# An antibody Fv against V-type ATP synthase subunit F

The target was V-type ATP synthase subunit F from an Actinomycetes bacterium.

Target sequence: MSDIYAIGDKNSILPFEAIGAKTIEATNDAEALNALKQVQDNKNVLLFITENLKAGIQDLLDNNPELIYLYIPPIRGATGDGAKQMNEIIQKAMGVKVV

Starting Fv, numbered sequentially along each chain: VH: QVQLKESGPGLVAPSQSLSITCTVSGFSLSPALVHWVRQPPGKGLEWLGMMDPLDITSYNSALKSRLSISKDNSKSQVFLKMNSLQTDDTAMYYCASRNIFEPIRMDYWGQGTSVTVSS VL: DIVMTQSPSSLAMSVGQKVTMNCKSSQSLLRSSSGNNLLAWYQQKPGQSPKLLIYFASTRASGVPDRFIGSGSGTDFTLTISSVEAEDLADYFCQQQKNRRRTFGGGTKVEIK

Here is the predicted structure of the unmutated complex.
Amino acid sequence: MSDIYAIGDKNSILPFEAIGAKTIEATNDAEALNALKQVQDNKNVLLFITENLKAGIQDLLDNNPELIYLYIPPIRGATGDGAKQMNEIIQKAMGVKVV
Amino acid sequence: QVQLKESGPGLVAPSQSLSITCTVSGFSLSPALVHWVRQPPGKGLEWLGMMDPLDITSYNSALKSRLSISKDNSKSQVFLKMNSLQTDDTAMYYCASRNIFEPIRMDYWGQGTSVTVSS
Amino acid sequence: DIVMTQSPSSLAMSVGQKVTMNCKSSQSLLRSSSGNNLLAWYQQKPGQSPKLLIYFASTRASGVPDRFIGSGSGTDFTLTISSVEAEDLADYFCQQQKNRRRTFGGGTKVEIK
Repeated sequence: MSDIYAIGDKNSILPFEAIGAKTIEATNDAEALNALKQVQDNKNVLLFITENLKAGIQDLLDNNPELIYLYIPPIRGATGDGAKQMNEIIQKAMGVKVV
Repeated sequence: QVQLKESGPGLVAPSQSLSITCTVSGFSLSPALVHWVRQPPGKGLEWLGMMDPLDITSYNSALKSRLSISKDNSKSQVFLKMNSLQTDDTAMYYCASRNIFEPIRMDYWGQGTSVTVSS
Repeated sequence: DIVMTQSPSSLAMSVGQKVTMNCKSSQSLLRSSSGNNLLAWYQQKPGQSPKLLIYFASTRASGVPDRFIGSGSGTDFTLTISSVEAEDLADYFCQQQKNRRRTFGGGTKVEIK
């Protein structure tokens, strides 16, 4: 079974708990690196990572292709619309309907 | 002010093991990609292996059974060990590193340490 | 592993001439997620450690003069020195950085007449 992780700011990652994802808050380069350290030992991992972290970690992800990931836009403010937006992204990426 | 310096044994007998230490100053190993590269006299560069910030190692396919890379963050040191040396392992051995957070890349290389395998 | 082939193996040029050397990979070096070609060029002057000149096929590393121009994509790459200087006497190596297991090309030796 694949473990699913969501890495990013609290508001953006919290909705991923609805699909059973483990969430790790990270808002800067050092926190993003630490988040990747927490998940690196799993061979069957799918990562959702907020786009603002890309600049600091893309090099590391390129060097670790077994880490399967997708970048997601951060959610800003609108609570209901943000959760719906994120569910649609999850469905496209995984082919799974999210409640 | 970033500096990498290799320290090794110089002369090694065949079939013995090689240990080389790369001492790093002026930046942290935590976000560092660290590579080992060797160069036989008069020949080109041969990549030996790397350790990334996740402490994951990868090695040259032909040499991997004889190589290991480890580090000690508290001493700012990275280690290369190579077993079962033969005369064709005679080379200059380099460590090189890069910080994954730097937006414009700059590689830092040590001056190299010469290793001769001879009876 | 990705095989890297460089040509020519050596060349000699007068100061002010244009130098062109080639690097070919056995697989595409394009990383689709970033759009970057993960190819680096290194310079090694006699008696010195290698120095990074170019990464991402065409991006100059910090402090590298404008006369060093990287180009190409996919499997075919070129390093050009637009007007060679005496200090450019060196061996030049390409390295693929797409695979964790890095591989260097065999090198091009540039001599200045």

Every structure and outcome here was computed, and none was measured in a laboratory.

## The loops around target K37, D59 and N63

The first mutant combined heavy L33→M, heavy R98→D and light R102→V. Heavy L33 had grazed target D59 and N63, R98 had formed a salt bridge with D59, and R102 had hydrogen-bonded to N63. Predicted binding was greatly reduced, and no reliable pose emerged. Placing an acid opposite D59 was a plausible cause, although the swaps were not separated.

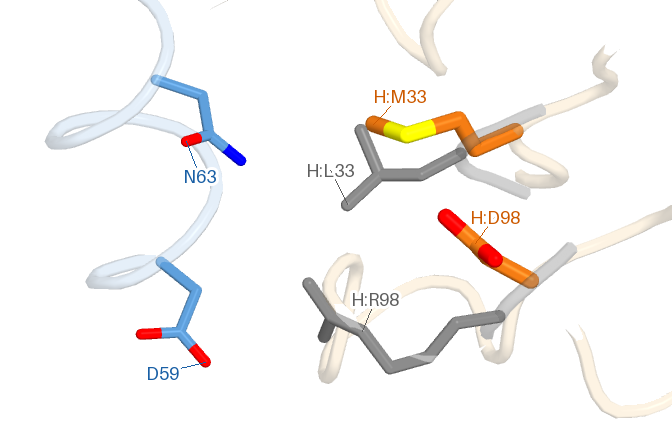
Heavy L33→M and R98→D near target D59 and N63, with old side chains gray, new ones orange and target residues blue. Dashes in these pictures mark polar contacts in a single prediction; the text goes by what most predictions agree on, which may be fewer bonds.

Heavy S30→D replaced a CDR-H1 serine that only brushed target L33 and K37. Predicted affinity increased, and this mutant became the parent sequence. The aspartate formed a salt bridge with K37, probably supplying an attraction that serine could not. Elsewhere, light S33 engaged target Y69 and heavy I100 reached D59, while light R31 lost its salt bridge to D62.

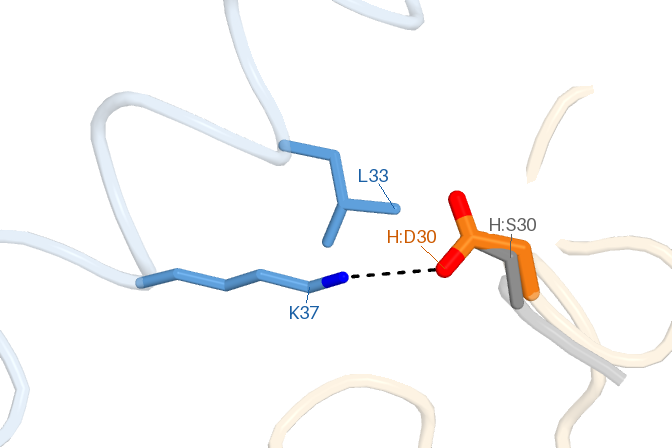
Heavy S30→D beside target L33 and K37.

Heavy L33→F, I100→L and P103→K came next. Of the old residues, only I100 had steady contacts, with target D59 and L60. The combination was predicted to improve binding and became the parent sequence. F33 packed against target D59, L60 and N63, L100 retained only L60, and K103 made no lasting contact. Light R31 also regained its salt bridge. The ring may have filled space that leucine left open, but this mutant alone could not assign credit.

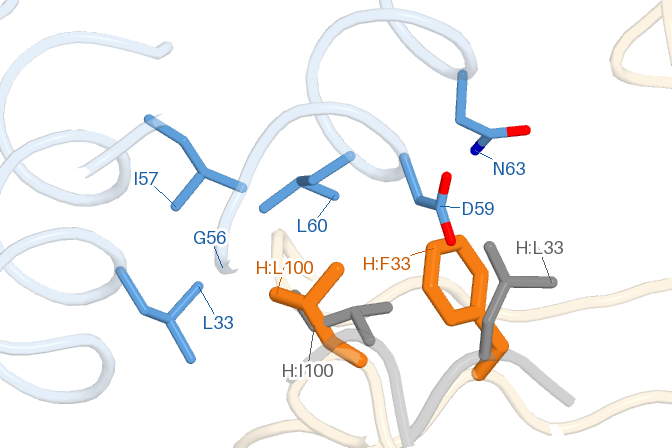
Heavy I100→L and L33→F with target L33, G56, I57, D59, L60 and N63.

## The light-chain edge and CDR-H2

Light S34→Q lengthened a CDR-L1 residue that had skimmed target D62. Predicted binding was essentially unchanged, so the parent sequence stayed. Glutamine reached target Q58, but light R100 lost a hydrogen bond to N64, perhaps offsetting the gain.

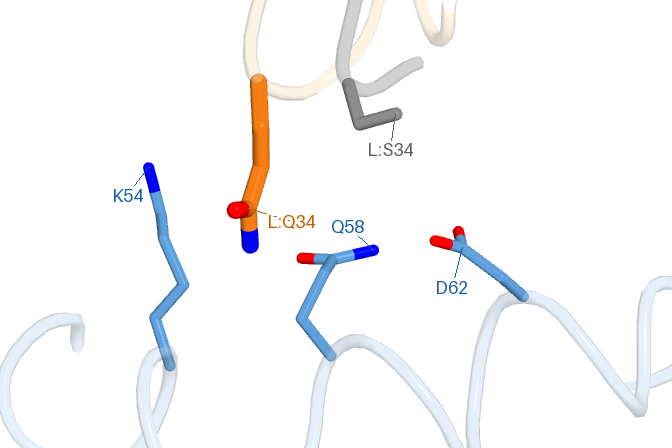
Light S34→Q near target K54, Q58 and D62.

Heavy P31→L, D52→N and L54→T were introduced together. P31 had grazed target L33, while D52 had packed against L60 and hydrogen-bonded to N63 and N64. L54 had lain against target L36, K37, Q40 and L60, with a backbone hydrogen bond to Q40. Predicted affinity fell sharply, and the complex could not be placed with confidence. Lost nonpolar bulk at 54 or lost charge at 52 may have contributed.

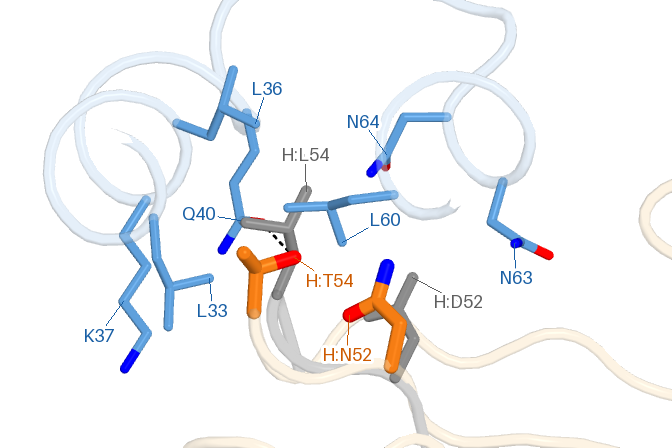
Heavy L54→T and D52→N among target L33, L36, K37, Q40, L60, N63 and N64.

Light S34→Q returned alongside light N36→K and R100→P. S34 had skimmed target D62, and N36 had no steady partner. R100, in CDR-L3, had packed against target N63, hydrogen-bonded to its backbone and to N64, and paired with E66. Predicted affinity held level, and the swaps were not kept. Proline only grazed N63 and K36 found no partner, but Q34 met Q58 and hydrogen-bonded to D59 and D62. Either these bonds compensated, or the arginine mattered less than its contacts suggested.

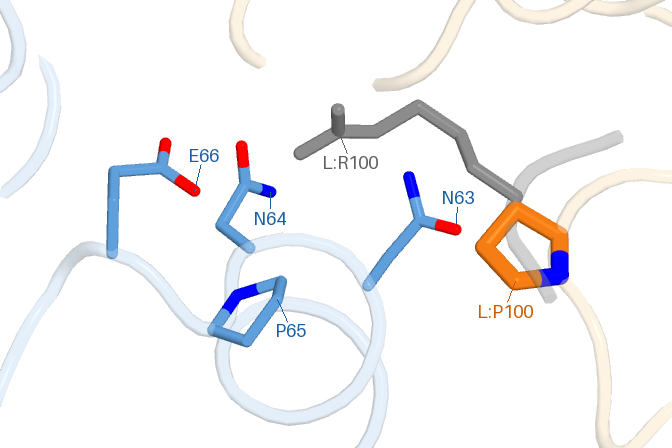
Light R100→P beside target N63, N64, P65 and E66.

## Contacts along the target helices

Heavy F101→I removed a CDR-H3 ring that had rested on target D29, A30, L33 and G56. Predicted binding stayed about the same, as did the parent sequence. Isoleucine retained D29 and A30, while CDR-L1 gained packing on target Q58, P65 and Y69 and lost its D62 salt bridge. A smaller hydrophobic residue apparently sufficed here.

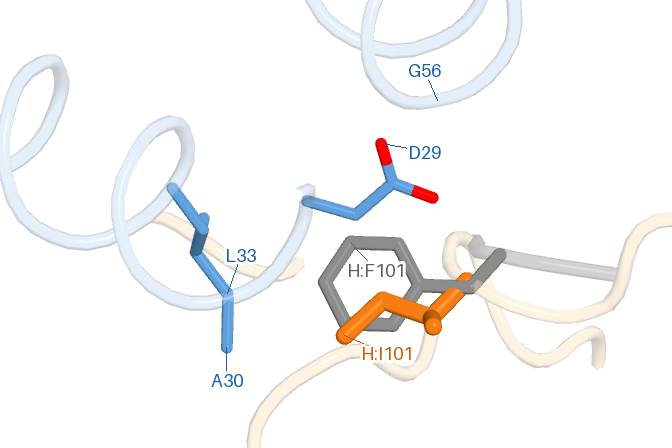
Heavy F101→I against target D29, A30, L33 and G56.

Three conservative swaps followed: heavy D52→E, heavy I56→V and light R100→K. D52 had contacted target L60, N63 and N64, I56 had brushed Q40 and N64, and R100 had engaged N63, N64 and E66. Predicted affinity showed no real change, and none was adopted. Glutamate preserved both hydrogen bonds, suggesting that either acid could accept them from the asparagine amides. Valine still brushed Q40, and lysine kept only the N64 bond.

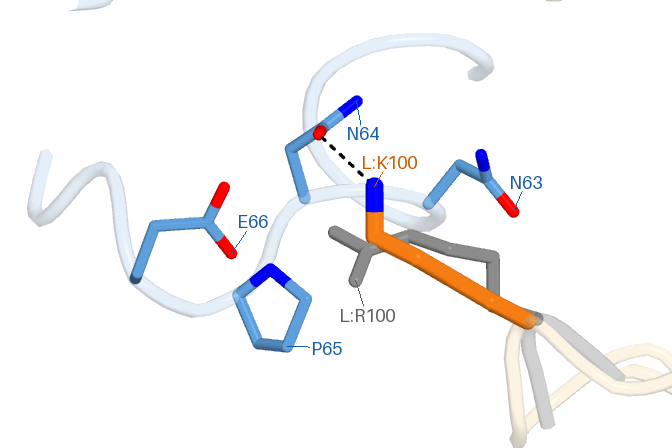
Light R100→K with target N63, N64, P65 and E66.

Heavy P31→I altered a residue in marginal contact with target L33. The swap left predicted binding unchanged and was set aside. Isoleucine was equally peripheral. The salt bridge from heavy D30 to target K37 disappeared, so that pairing seemed dispensable in this setting.

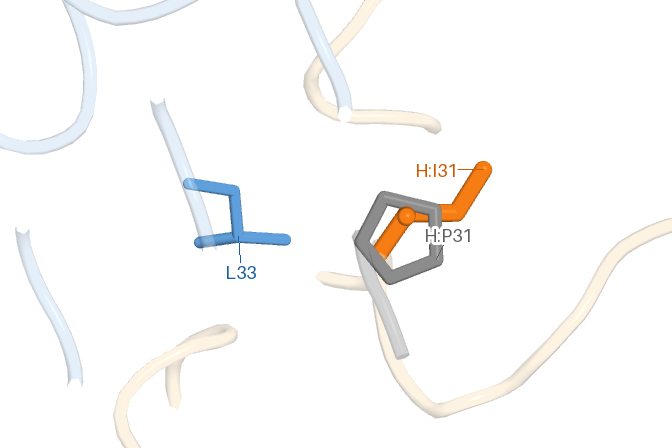
Heavy P31→I next to target L33.

Heavy L54→D put a charge where leucine had packed against target L36, K37, Q40 and L60. It was predicted to impair binding severely, and no dependable pose remained. Despite the nearby lysine, burying a carboxylate against two target leucines probably cost both hydration and nonpolar packing.

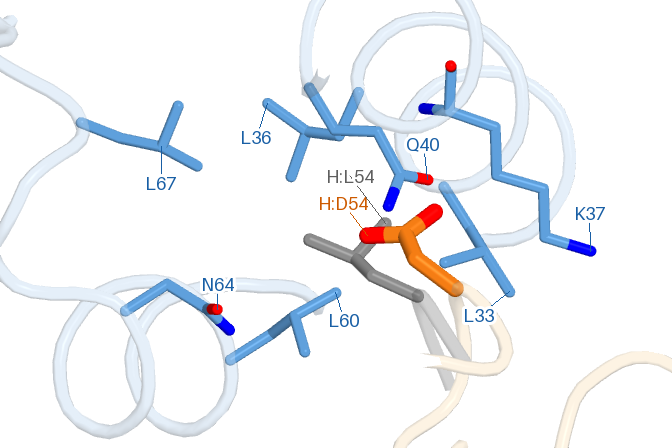
Heavy L54→D, laid onto the parent's pose, with target L33, L36, K37, Q40, L60, N64 and L67.

## The surface surrounding target L60

Heavy F33→V, L100→E and F101→G changed three hydrophobic residues. F33 had covered target D59, L60 and N63, L100 had met L60, and F101 had spanned D29, A30, L33 and G56. Predicted affinity decreased steeply, leaving no trustworthy pose. The swaps removed much nonpolar surface and added an acid near D59, though their individual costs were unresolved.

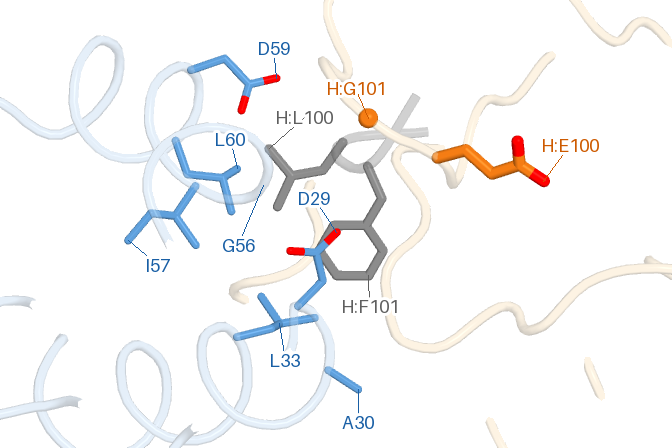
Heavy F101→G and L100→E with target D29, A30, L33, G56, I57, D59 and L60.

Heavy F33→T changed only the ring that lay over target D59, L60 and N63. Predicted binding was much reduced. Threonine made no steady contact, and two other links vanished: heavy D52 to target N63 and light R100 to E66. The ring therefore seemed to support neighboring polar contacts as well as its own.

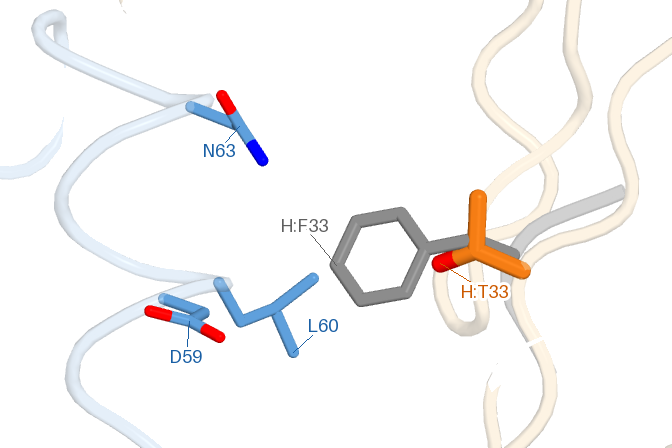
Heavy F33→T facing target D59, L60 and N63.

Heavy L54→I was combined with light S33→Y and R102→K. L54 had occupied the target patch of L36, K37, Q40 and L60, S33 had skimmed Q58, D62 and Y69, and R102 had bonded to N63. With predicted binding about equal, the parent sequence was retained. Isoleucine kept the packing, though not the Q40 backbone bond, consistent with a need for hydrophobic bulk. Tyrosine hydrogen-bonded to D62, lysine made no stable contact, and heavy F33 slipped off L60.

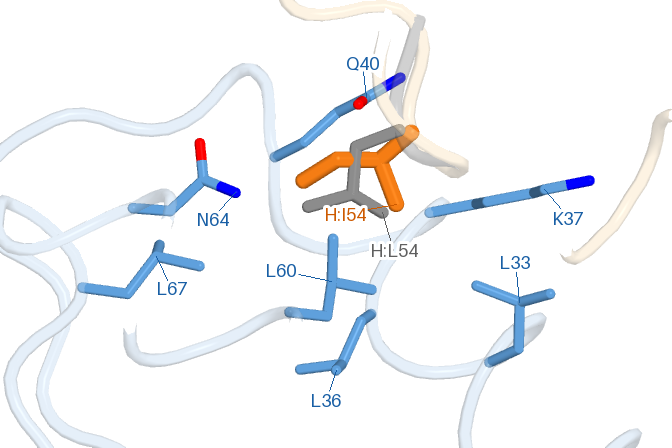
Heavy L54→I among target L33, L36, K37, Q40, L60, N64 and L67.

## CDR-H1 and its neighbors

Heavy D30→S, heavy D52→S and light S33→K formed another mutant. D30 had paired with target K37, D52 had engaged L60, N63 and N64, and S33 had lightly touched Q58, D62 and Y69. Together they were predicted to impair binding greatly. The new serines made only glancing contacts, and the lysine packed against target Y69. Losing the salt bridge and both hydrogen bonds at once was the likely, though unisolated, cause.

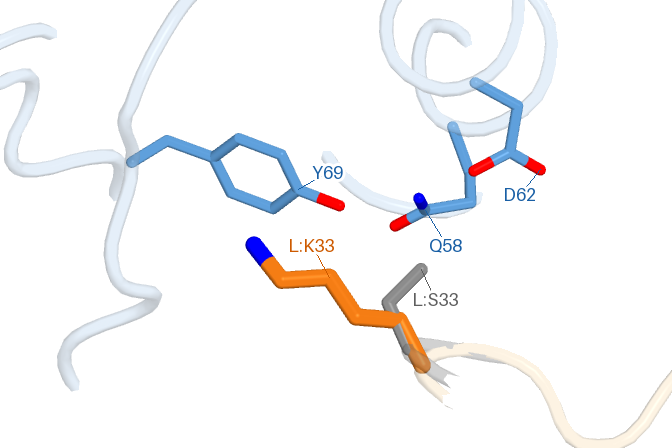
Light S33→K near target Q58, D62 and Y69.

Heavy F33→I placed an aliphatic side chain where the ring had met target D59, L60 and N63. Predicted affinity decreased, though less than with threonine. Isoleucine also lacked steady contacts, suggesting that hydrophobicity could not replace the reach and flat face of phenylalanine.

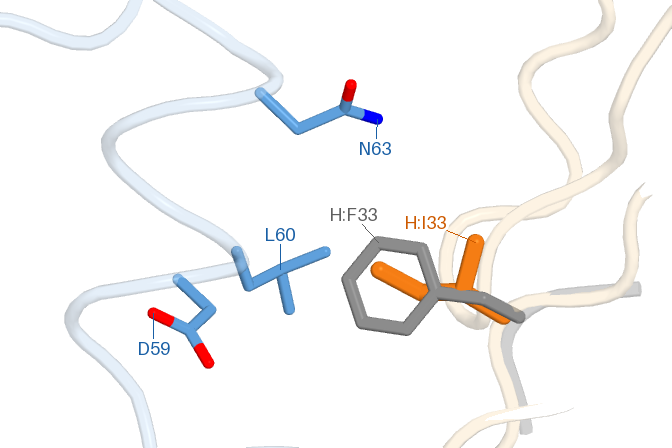
Heavy F33→I opposite target D59, L60 and N63.

Heavy D30→Y removed the acid paired with target K37. Predicted binding was about the same, and the swap was not kept. Tyrosine packed against target L33 and K37, while heavy D55 took over the salt bridge and heavy P53 gained a backbone hydrogen bond to K37. The lysine could apparently be engaged in several ways.

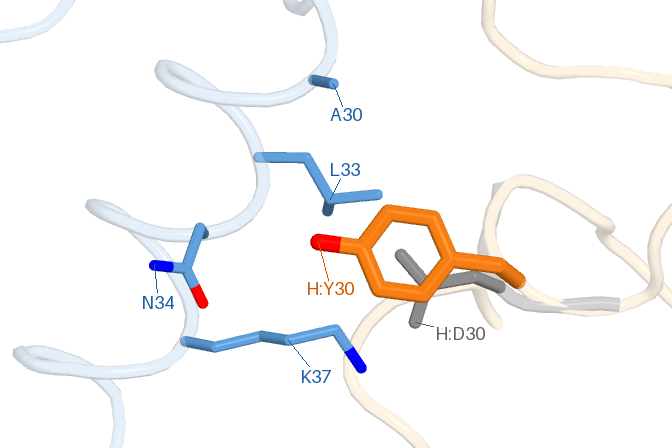
Heavy D30→Y with target A30, L33, N34 and K37.

## What the target favored

The best design carried heavy S30→D, L33→F, I100→L and P103→K, with the light chain unaltered. Its predicted binding was greatly improved over the start, and its interface was modelled with confidence.

Final Fv: VH: QVQLKESGPGLVAPSQSLSITCTVSGFSLDPAFVHWVRQPPGKGLEWLGMMDPLDITSYNSALKSRLSISKDNSKSQVFLKMNSLQTDDTAMYYCASRNLFEKIRMDYWGQGTSVTVSS VL: DIVMTQSPSSLAMSVGQKVTMNCKSSQSLLRSSSGNNLLAWYQQKPGQSPKLLIYFASTRASGVPDRFIGSGSGTDFTLTISSVEAEDLADYFCQQQKNRRRTFGGGTKVEIK

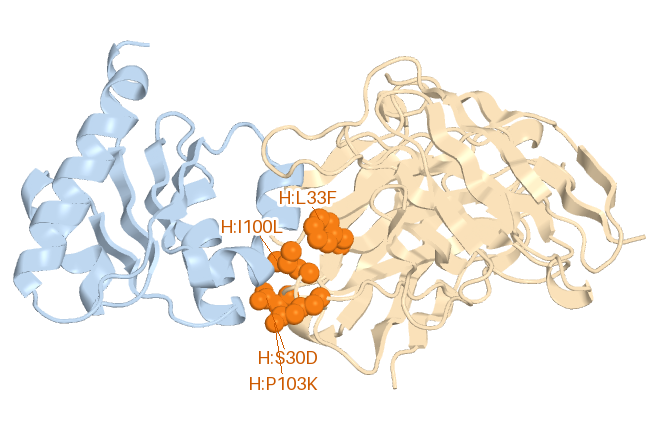
The final complex, with the target pale blue, the binder pale orange and side chains differing from the start as orange spheres.

The predictions favored hydrophobic packing around target L60, with phenylalanine at heavy 33 and leucine or isoleucine at heavy 54. Polar partners ringed this core: an acid at heavy 52 for target N63 and N64, and aspartate or tyrosine at heavy 30 for K37. Heavy R98 and R105 paired with target D59, although neither was tested alone. Heavy 101 accepted phenylalanine or isoleucine, while heavy 31 and the light-chain positions at the edge tolerated several swaps without predicted gain.

The clearest things to avoid were smaller, β-branched residues at heavy 33 and an acid at heavy 54. On evidence from combined swaps only, the predictions also disfavored acids near target D59, a neutral residue at heavy 52, and stripping the hydrophobic side chains from CDR-H3.